# Minibinder replacements against a DUF3343 domain-containing protein

A tryptophan followed by two prolines marked a loop of the target, a DUF3343 domain-containing protein from Intestinimonas. Variants of a 74-residue minibinder were compared in turn with the reference, meaning the best design up to that point. All structures and effects came from comparing computed models of the complex, and none was measured.

Target sequence: MAPGMRGGGYLLLAFASTHAAMEAQRALSARLPVTVMPTLRQITAACGISLRVEARDQGVLAAALEEGAVPPGDYRLYWVQDGTPRPWPPTIEDQTEEGMRCP

Starting binder sequence: SSEEESELSPAMRQIFDMAKGLFEAMLKEKGLKLTHETAEEALRRFRRYVRGLVSERRIRRLRRLLNRYVEENQ

Co-folded model of the target and the binder:
């Protein structure tokens, strides 16, 4: 049993094409560990290959993406917790605290 | 203060963790020291990364959290 089990989420990049995935893998692997994995079935993507980045490396990933290492139109980013993906960064809807309604 | 951190929502905690990670990555890449000035630069980079998806209120709170991080780790 490891400390921080609840914090065992990870980041997943899904791609519009296989070429985008391969280019992203190459560019990101120079800067941080990335793992190739099948795109989760809950995610609608044109490419069945995704890249996984561990939570501890999320800062390096954010820096790389901010610098344009992967073209913004080539990927969508998700936080995956307990196998469930959510768009990342969080939207305003994630901030509502809401049960009032399901927007 | 530790009181402010104990009141973080899950979303705010994740935002803080990401910004802190970006800050540390920037310091290492550029050979910079942990200071209030480099924290402000990291915050500017973080704002560009989130592209307005994080409210200005949360950005102000994030600034306070990053400044505290600097003070506690100098």
């Amino acid at each position: 049993m490891a400390p921080g089990m609840r914090g065992g989420g990870y980041l997943l990049l899904a791609f519009a094409s296989t070429h985008a995935a391969m280019e992203a893998q190459r560019a990101l692997s120079a800067r941080l560990p990335v793992t190739v994995m099948p795109t989760l079935r809950q995610i609608t993507a044109a490419c069945g290959i995704s890249l996984r980045v561990e939570a501890r490396d999320q800062g390096v990933l954010a820096a790389a993406l901010e610098e344009g290492a992967v073209p913004p139109g080539d990927y969508r980013l998700y936080w995956v917790q307990d196998g469930t993906p959510r768009p990342w960064p969080p939207t305003i809807e994630d901030q509502t605290e809401e049960g009032m309604r399901c927007p | 203060s530790s009181e402010e951190e104990s009141e973080l929502s899950p979303a705010m905690r994740q935002i803080f963790d990401m910004a802190k990670g970006l800050f540390e990555a920037m310091l290492k890449e550029k050979g910079l020291k942990l200071t209030h000035e480099t924290a402000e630069e990291a915050l500017r980079r973080f704002r560009r990364y989130v592209r307005g998806l994080v409210s200005e209120r949360r950005i102000r709170r994030l600034r306070r959290l990053l400044n505290r991080y600097v003070e506690e780790n100098q």

The starting binder, which could not be placed reliably on the target, served as the first reference. All replacements were made in the binder.

## Ala25Leu

Ala25Leu probably left the binder holding the target less tightly, according to the prediction. It enlarged a small side chain in helix 2, but neither version had a dependable placement, so no contact could explain the decline.

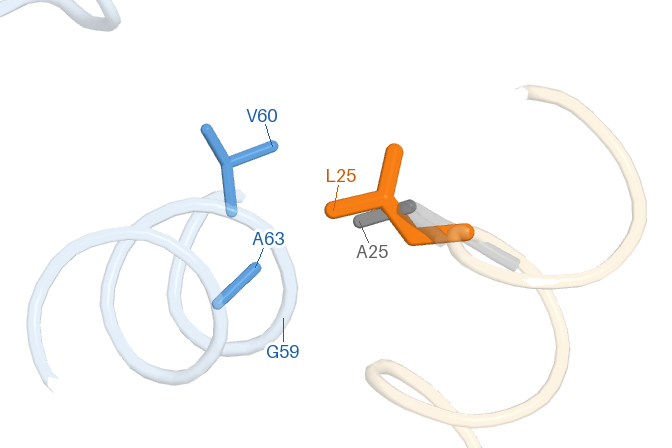
Ala25Leu, with the old side chain in gray, the new one in orange, and target Gly59, Val60 and Ala63 in blue. Here and below, any dashes link polar atoms that lie close in one sampled model; only those that persist from model to model count as bonds in the text.

## Leu22Ile

When Leu22Ile was introduced into the reference, predicted binding declined. Isoleucine branches close to the backbone and may have suited helix 2 less well than leucine, although both complexes were too uncertain for their contacts to be read.

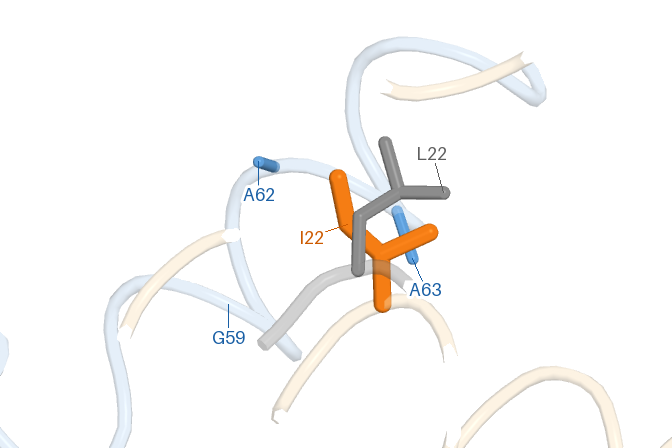
Leu22Ile, shown with target Gly59, Ala62 and Ala63.

## Arg48Asn

With Arg48Asn in place, the binder was expected to bind about as well as the reference. Exchanging a long, positive side chain in helix 3 for a short, neutral one left the binder's position unresolved, and arginine was retained.

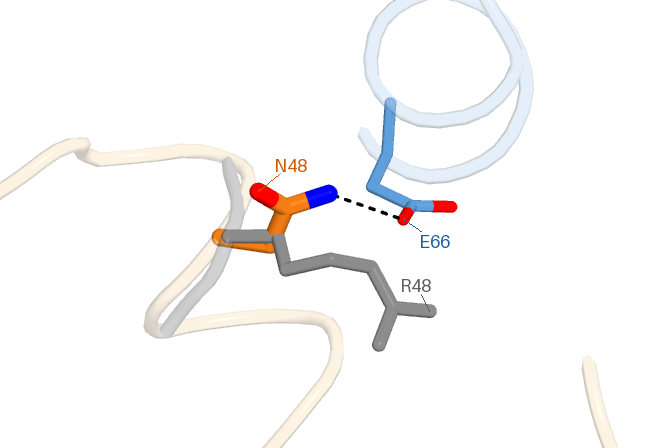
Arg48Asn, shown with target Glu66.

## Arg58Gln

The computed effect of Arg58Gln on binding was unfavorable. It removed a positive charge from helix 4, but without a reliable model of either complex the loss could not be traced to a target partner.

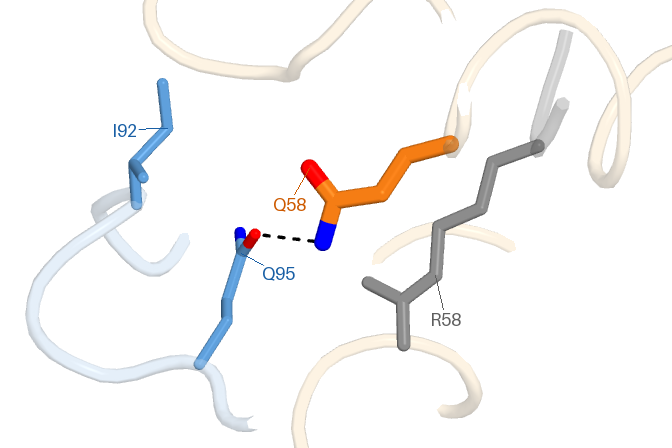
Arg58Gln, shown with target Ile92 and Gln95.

## Leu22Asp and Arg48Val

In the design carrying Leu22Asp and Arg48Val, modelled binding was weaker than in the reference. Helix 2 traded a hydrophobic side chain for an acid, and helix 3 lost a charge. Both new residues are relatively poor helix formers, but the placement remained uncertain and neither replacement could be singled out. The starting binder remained the reference.

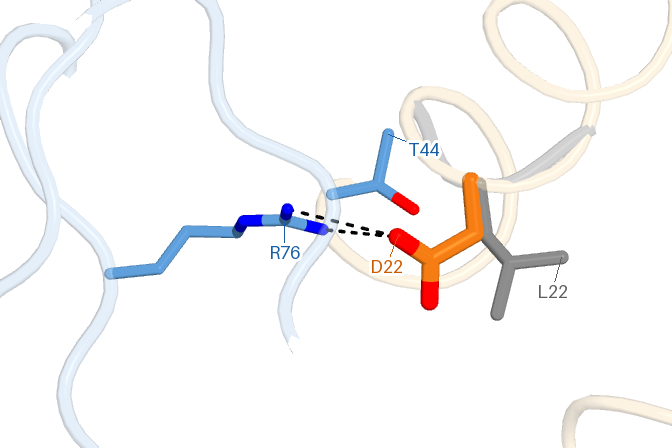
Leu22Asp, with the old binder laid onto the new pose and target Thr44 and Arg76 drawn.

## Leu53Gln

Leu53Gln was predicted to make the binder hold the target far more tightly. The complex now took on a well-defined arrangement, in which binder Gln53, in the loop after helix 3, rested against target Pro89. Glutamine can lay its methylene groups on a proline ring while its amide stays hydrated, which may have suited this position, although that contact hardly accounted for so large a gain. This design became the reference.

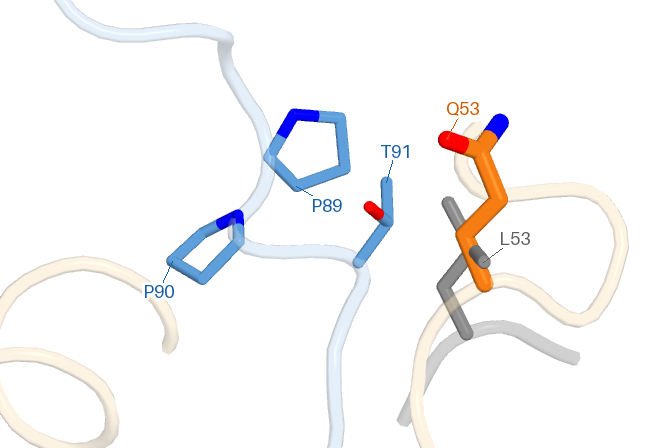
Leu53Gln, shown with target Pro89, Pro90 and Thr91.

## Arg58Glu

Once Arg58Glu was added to the new reference, computed binding fell sharply. Binder Arg58 had formed a salt bridge with target Glu97, whereas the glutamate design could no longer be placed with confidence. Reversing the charge probably turned attraction into repulsion from this acidic stretch of the target. Arginine was kept.

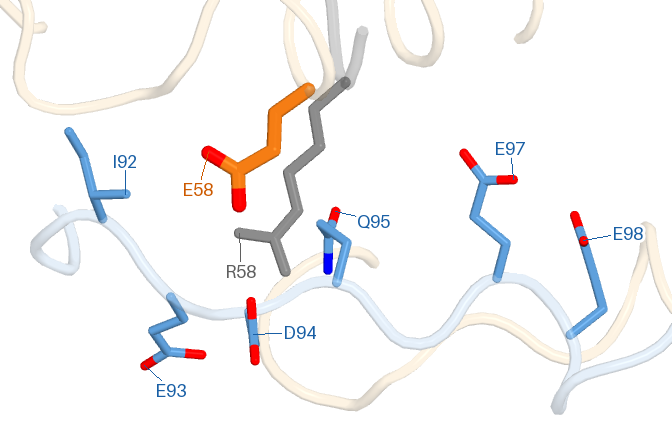
Arg58Glu, shown with target Ile92, Glu93, Asp94, Gln95, Glu97 and Glu98.

## Glu7Asn and Glu29Arg

With Glu7Asn and Glu29Arg in place, the binder was expected to bind better. Position 7, in helix 1, had no persistent target contact in either form. In helix 2, Glu29 had paired with target Arg31 while lying near the like charge of target Glu67. Arg29 reversed this arrangement, bridging to Glu67 and lying against Arg31 despite their shared charge. Elsewhere, binder Arg45 lost its bridge to Glu67, and binder Arg48 left target Glu66.

The contacts suggested position 29 as the likelier contributor, but no design separated the replacements. Both were carried forward.

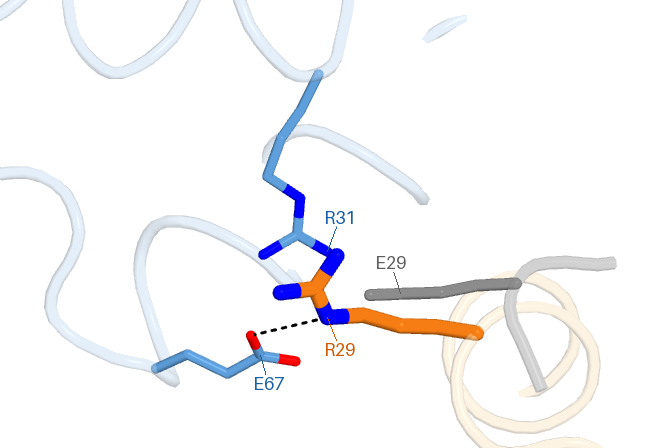
Glu29Arg, shown with target Arg31 and Glu67.

## Arg45His

The predicted effect of Arg45His was strongly unfavorable. In the reference, Arg45 of helix 3 lay along target Glu66 and formed a salt bridge with it. With histidine, the binder lost its defined placement. Being shorter and mostly uncharged at neutral pH, histidine presumably could not sustain the pairing, and it was not kept.

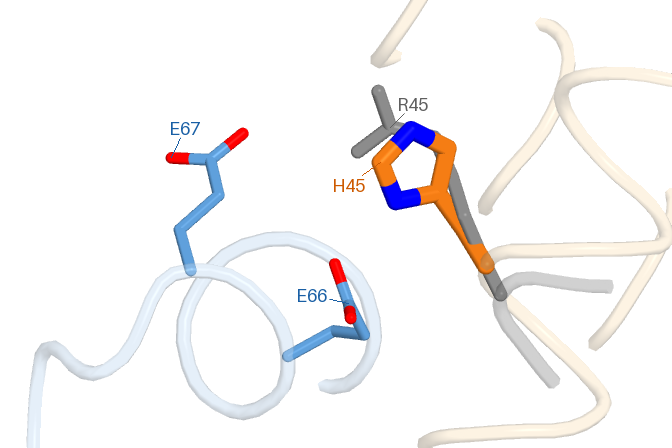
Arg45His, shown with target Glu66 and Glu67.

## Ile15Phe and Arg29Lys

In the design combining Ile15Phe and Arg29Lys, both in helix 2, modelled binding was far weaker than in the reference. Phe15 kept isoleucine's contact with target Pro90 and also reached target Trp88. Lys29 preserved the bridge to target Glu67 and stayed near the positive charge of target Arg31, but no longer rested against it.

The binder shifted, and its Ala11, Met18 and Val54 lost contact with target Pro90, Leu11 and Pro89, respectively. New contacts from binder Gln14, Arg48 and Tyr49 to target Gln58, Glu66 and Leu77 evidently did not compensate. The bulky ring may have displaced the helix, but the lysine could also have contributed. Neither was retained.

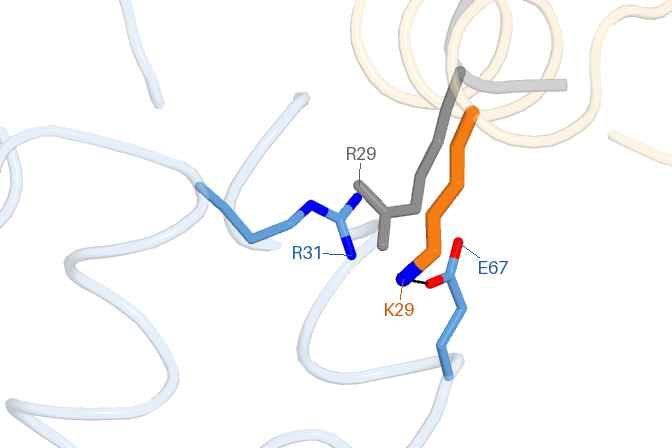
Arg29Lys, shown with target Arg31 and Glu67.

## Tyr49Leu

Tyr49Leu left the binder holding the target more tightly in the prediction. Tyr49, in helix 3, had touched target Leu65, Glu66 and Trp88. Leucine kept Leu65 and Trp88 and exchanged Glu66 for target Ala62, giving it a more hydrophobic set of partners.

The smaller side chain may have let the binder settle closer, since binder Met18 gained a backbone hydrogen bond to target Gln58, and binder Arg48 and Arg51 met target Glu66 and Pro72. This design became the reference.

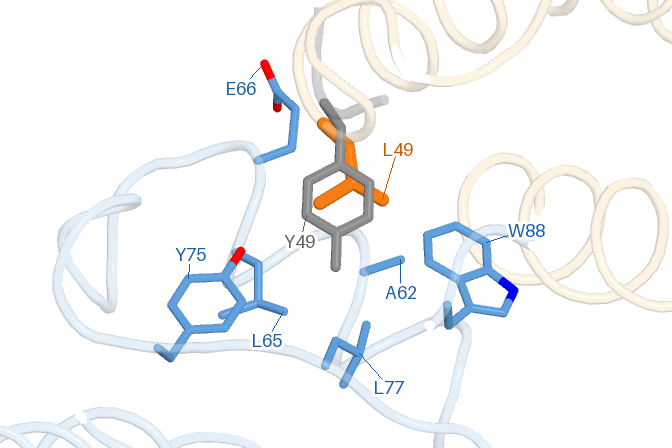
Tyr49Leu, shown with target Ala62, Leu65, Glu66, Tyr75, Leu77 and Trp88.

## Met18Phe and Arg51Gly

When Met18Phe and Arg51Gly were introduced, predicted binding held about steady. In helix 2, Phe18 kept methionine's contacts with target Leu11, Gln58, Ala62 and Trp88 and added Leu77, but lost the backbone hydrogen bond to Gln58. Glycine at loop position 51 gave up target Pro72. Binder Leu22 reached target Ala63, binder Leu49 traded Trp88 for target Glu66, and binder Arg48 parted from Glu66. Gains and losses may have cancelled, and the reference was unchanged.

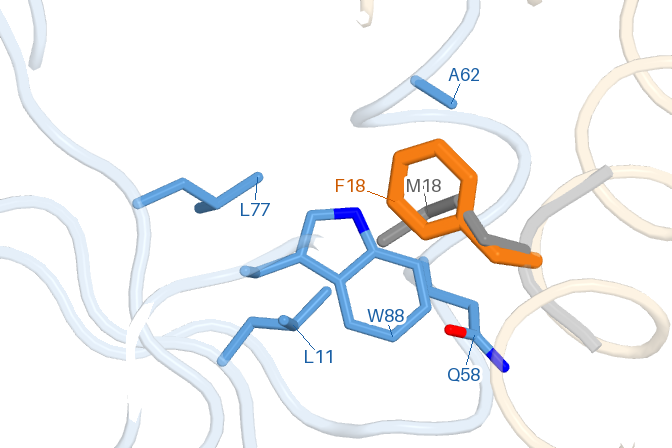
Met18Phe, shown with target Leu11, Gln58, Ala62, Leu77 and Trp88.

## Arg13Lys

With Arg13Lys in place, the binder was expected to bind much as before. The replacement conserved the charge at a helix 2 position where neither side chain consistently reached the target. It was not adopted.

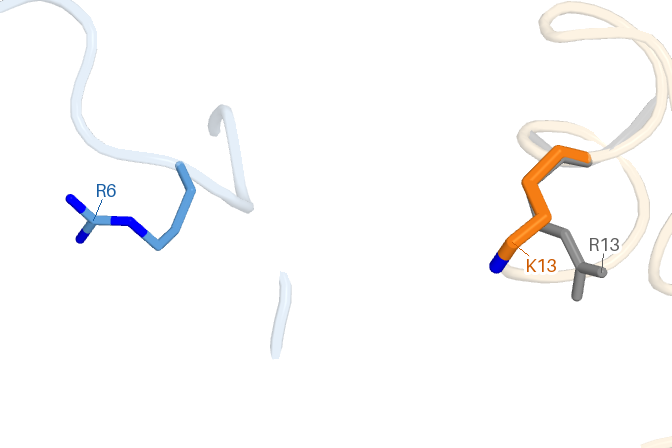
Arg13Lys, shown with target Arg6.

## Asp17Leu

The computed effect of Asp17Leu was essentially nil. Both side chains only grazed target Gln58 from helix 2, so leucine probably found little surface to bury. An added contact between binder Leu49 and target Glu66 brought no evident benefit, and aspartate stayed.

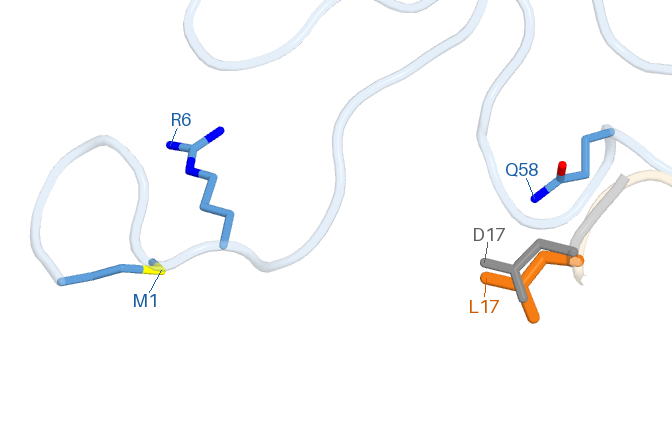
Asp17Leu, shown with target Met1, Arg6 and Gln58.

## Arg58Gln in the Leu49 reference

In this Arg58Gln design, modelled binding was about as strong as in the reference. Binder Arg58 had by now been hydrogen-bonded to the backbone of target Pro90, whereas glutamine leaned on target Ile92. Binder Ala11 and Ile15 also reached Ile92, and binder Gln14 met Pro90, perhaps offsetting the lost bond. The replacement was not kept, but its earlier cost in the starting binder indicated that its effect depended on the surrounding sequence.

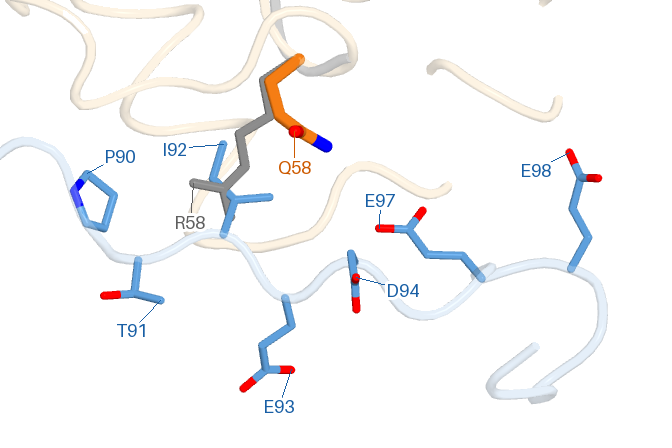
Arg58Gln, shown with target residues including Pro90, Ile92 and Glu97.

## Asp17Asn

Asp17Asn was predicted to leave the binder attached about as tightly as the reference. Asparagine, like aspartate, merely brushed target Gln58, while binder Gln14 gained contact with target Pro90. Together with the leucine design, this suggested that the charge at position 17 mattered little. The reference stood.

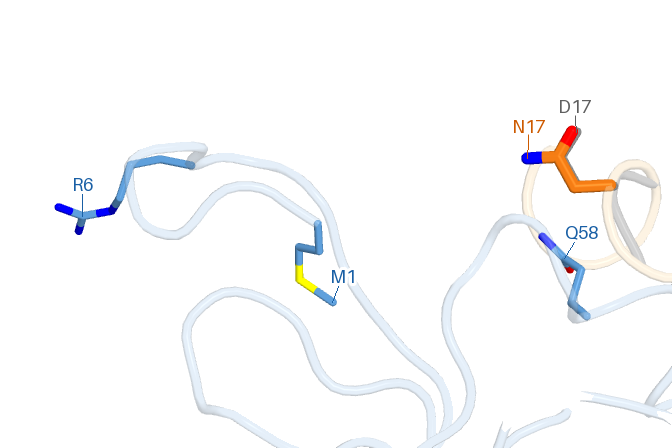
Asp17Asn, shown with target Met1, Arg6 and Gln58.

## Ser9Arg and Arg58Ile

On introduction of Ser9Arg and Arg58Ile, computed binding stayed roughly level. In the loop before helix 2, serine's hydrogen bond to target Glu97 gave way to arginine contacts with target Glu98 and the like-charged Arg101. Ile58 touched target Gln95 in place of the hydrogen bond to target Pro90. The binder shifted, bringing its Ala11 against target Asp94 and Glu98, with a backbone hydrogen bond to the latter. The new contacts apparently balanced the old, and neither replacement was retained.

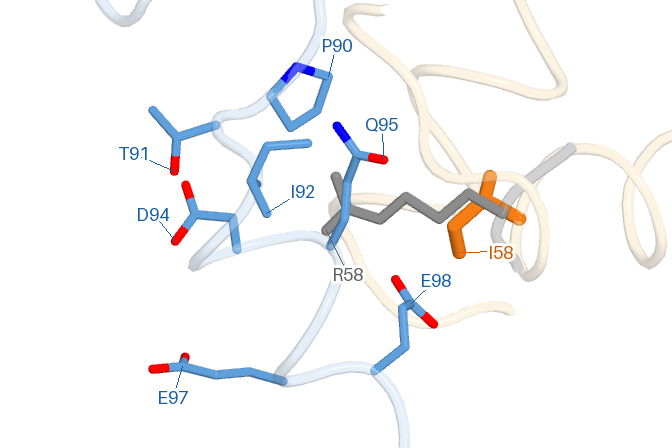
Arg58Ile, shown with target residues including Pro90, Asp94, Gln95 and Glu98.

## Ser55Leu

With Ser55Leu in place, expected binding was about the same. Serine at this loop position had no lasting target contact, whereas leucine met target Ile92 and Gln95 and made a backbone hydrogen bond to Gln95. As the binder moved, its Ile15 and Gln53 also engaged Gln95 and its Leu49 reached target Glu66, but its Arg58 lost the bond to target Pro90. The added contacts gave no net predicted advantage, and serine was kept.

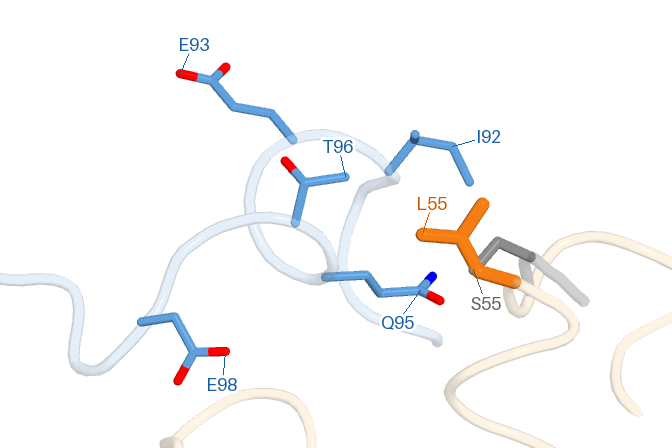
Ser55Leu, shown with target Ile92, Glu93, Gln95, Thr96 and Glu98.

## The final design and the target's preferences

The best design carried Glu7Asn, Glu29Arg, Tyr49Leu and Leu53Gln. It had a confidently modelled interface and was predicted to bind far better than the starting binder.

Final binder sequence: SSEEESNLSPAMRQIFDMAKGLFEAMLKRKGLKLTHETAEEALRRFRRLVRGQVSERRIRRLRRLLNRYVEENQ

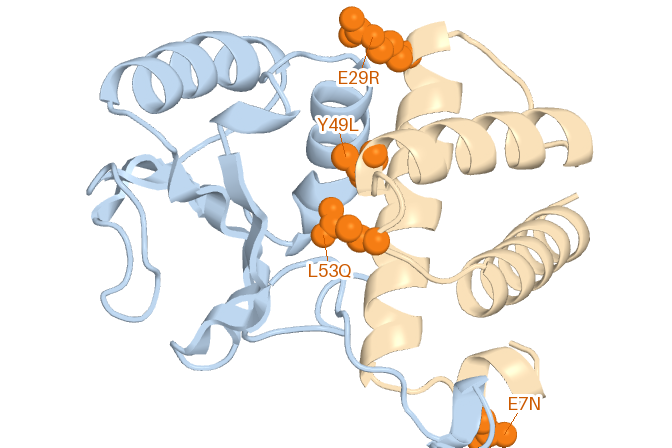
The final complex, with the target in pale blue, the binder in pale orange, and side chains that differ from the start as orange spheres.

The predictions favored a hydrophobic center around target Trp88, formed by binder Met18, Phe46, Leu49 and Val50, with leucine preferred to tyrosine at position 49. Binder Leu22 and Ala25 covered target Ala62 and Val60. Target Pro90 was met by binder Ala11 and Ile15, and target Pro89 by binder Val50, Val54 and Gln53, where glutamine was much preferred to leucine.

Around this center, the models favored long, positive side chains facing the target's acids, with binder Arg29 at Glu67 and binder Arg45 and Arg48 at Glu66. Binder positions 13, 17 and 55 tolerated the replacements tried, as did position 58 for neutral side chains in the later designs. The predictions most disfavored an acid at position 58, histidine at 45, and phenylalanine at 15 combined with lysine at 29. On the less certain evidence of the starting binder, they also argued against enlarging Ala25 or replacing Leu22.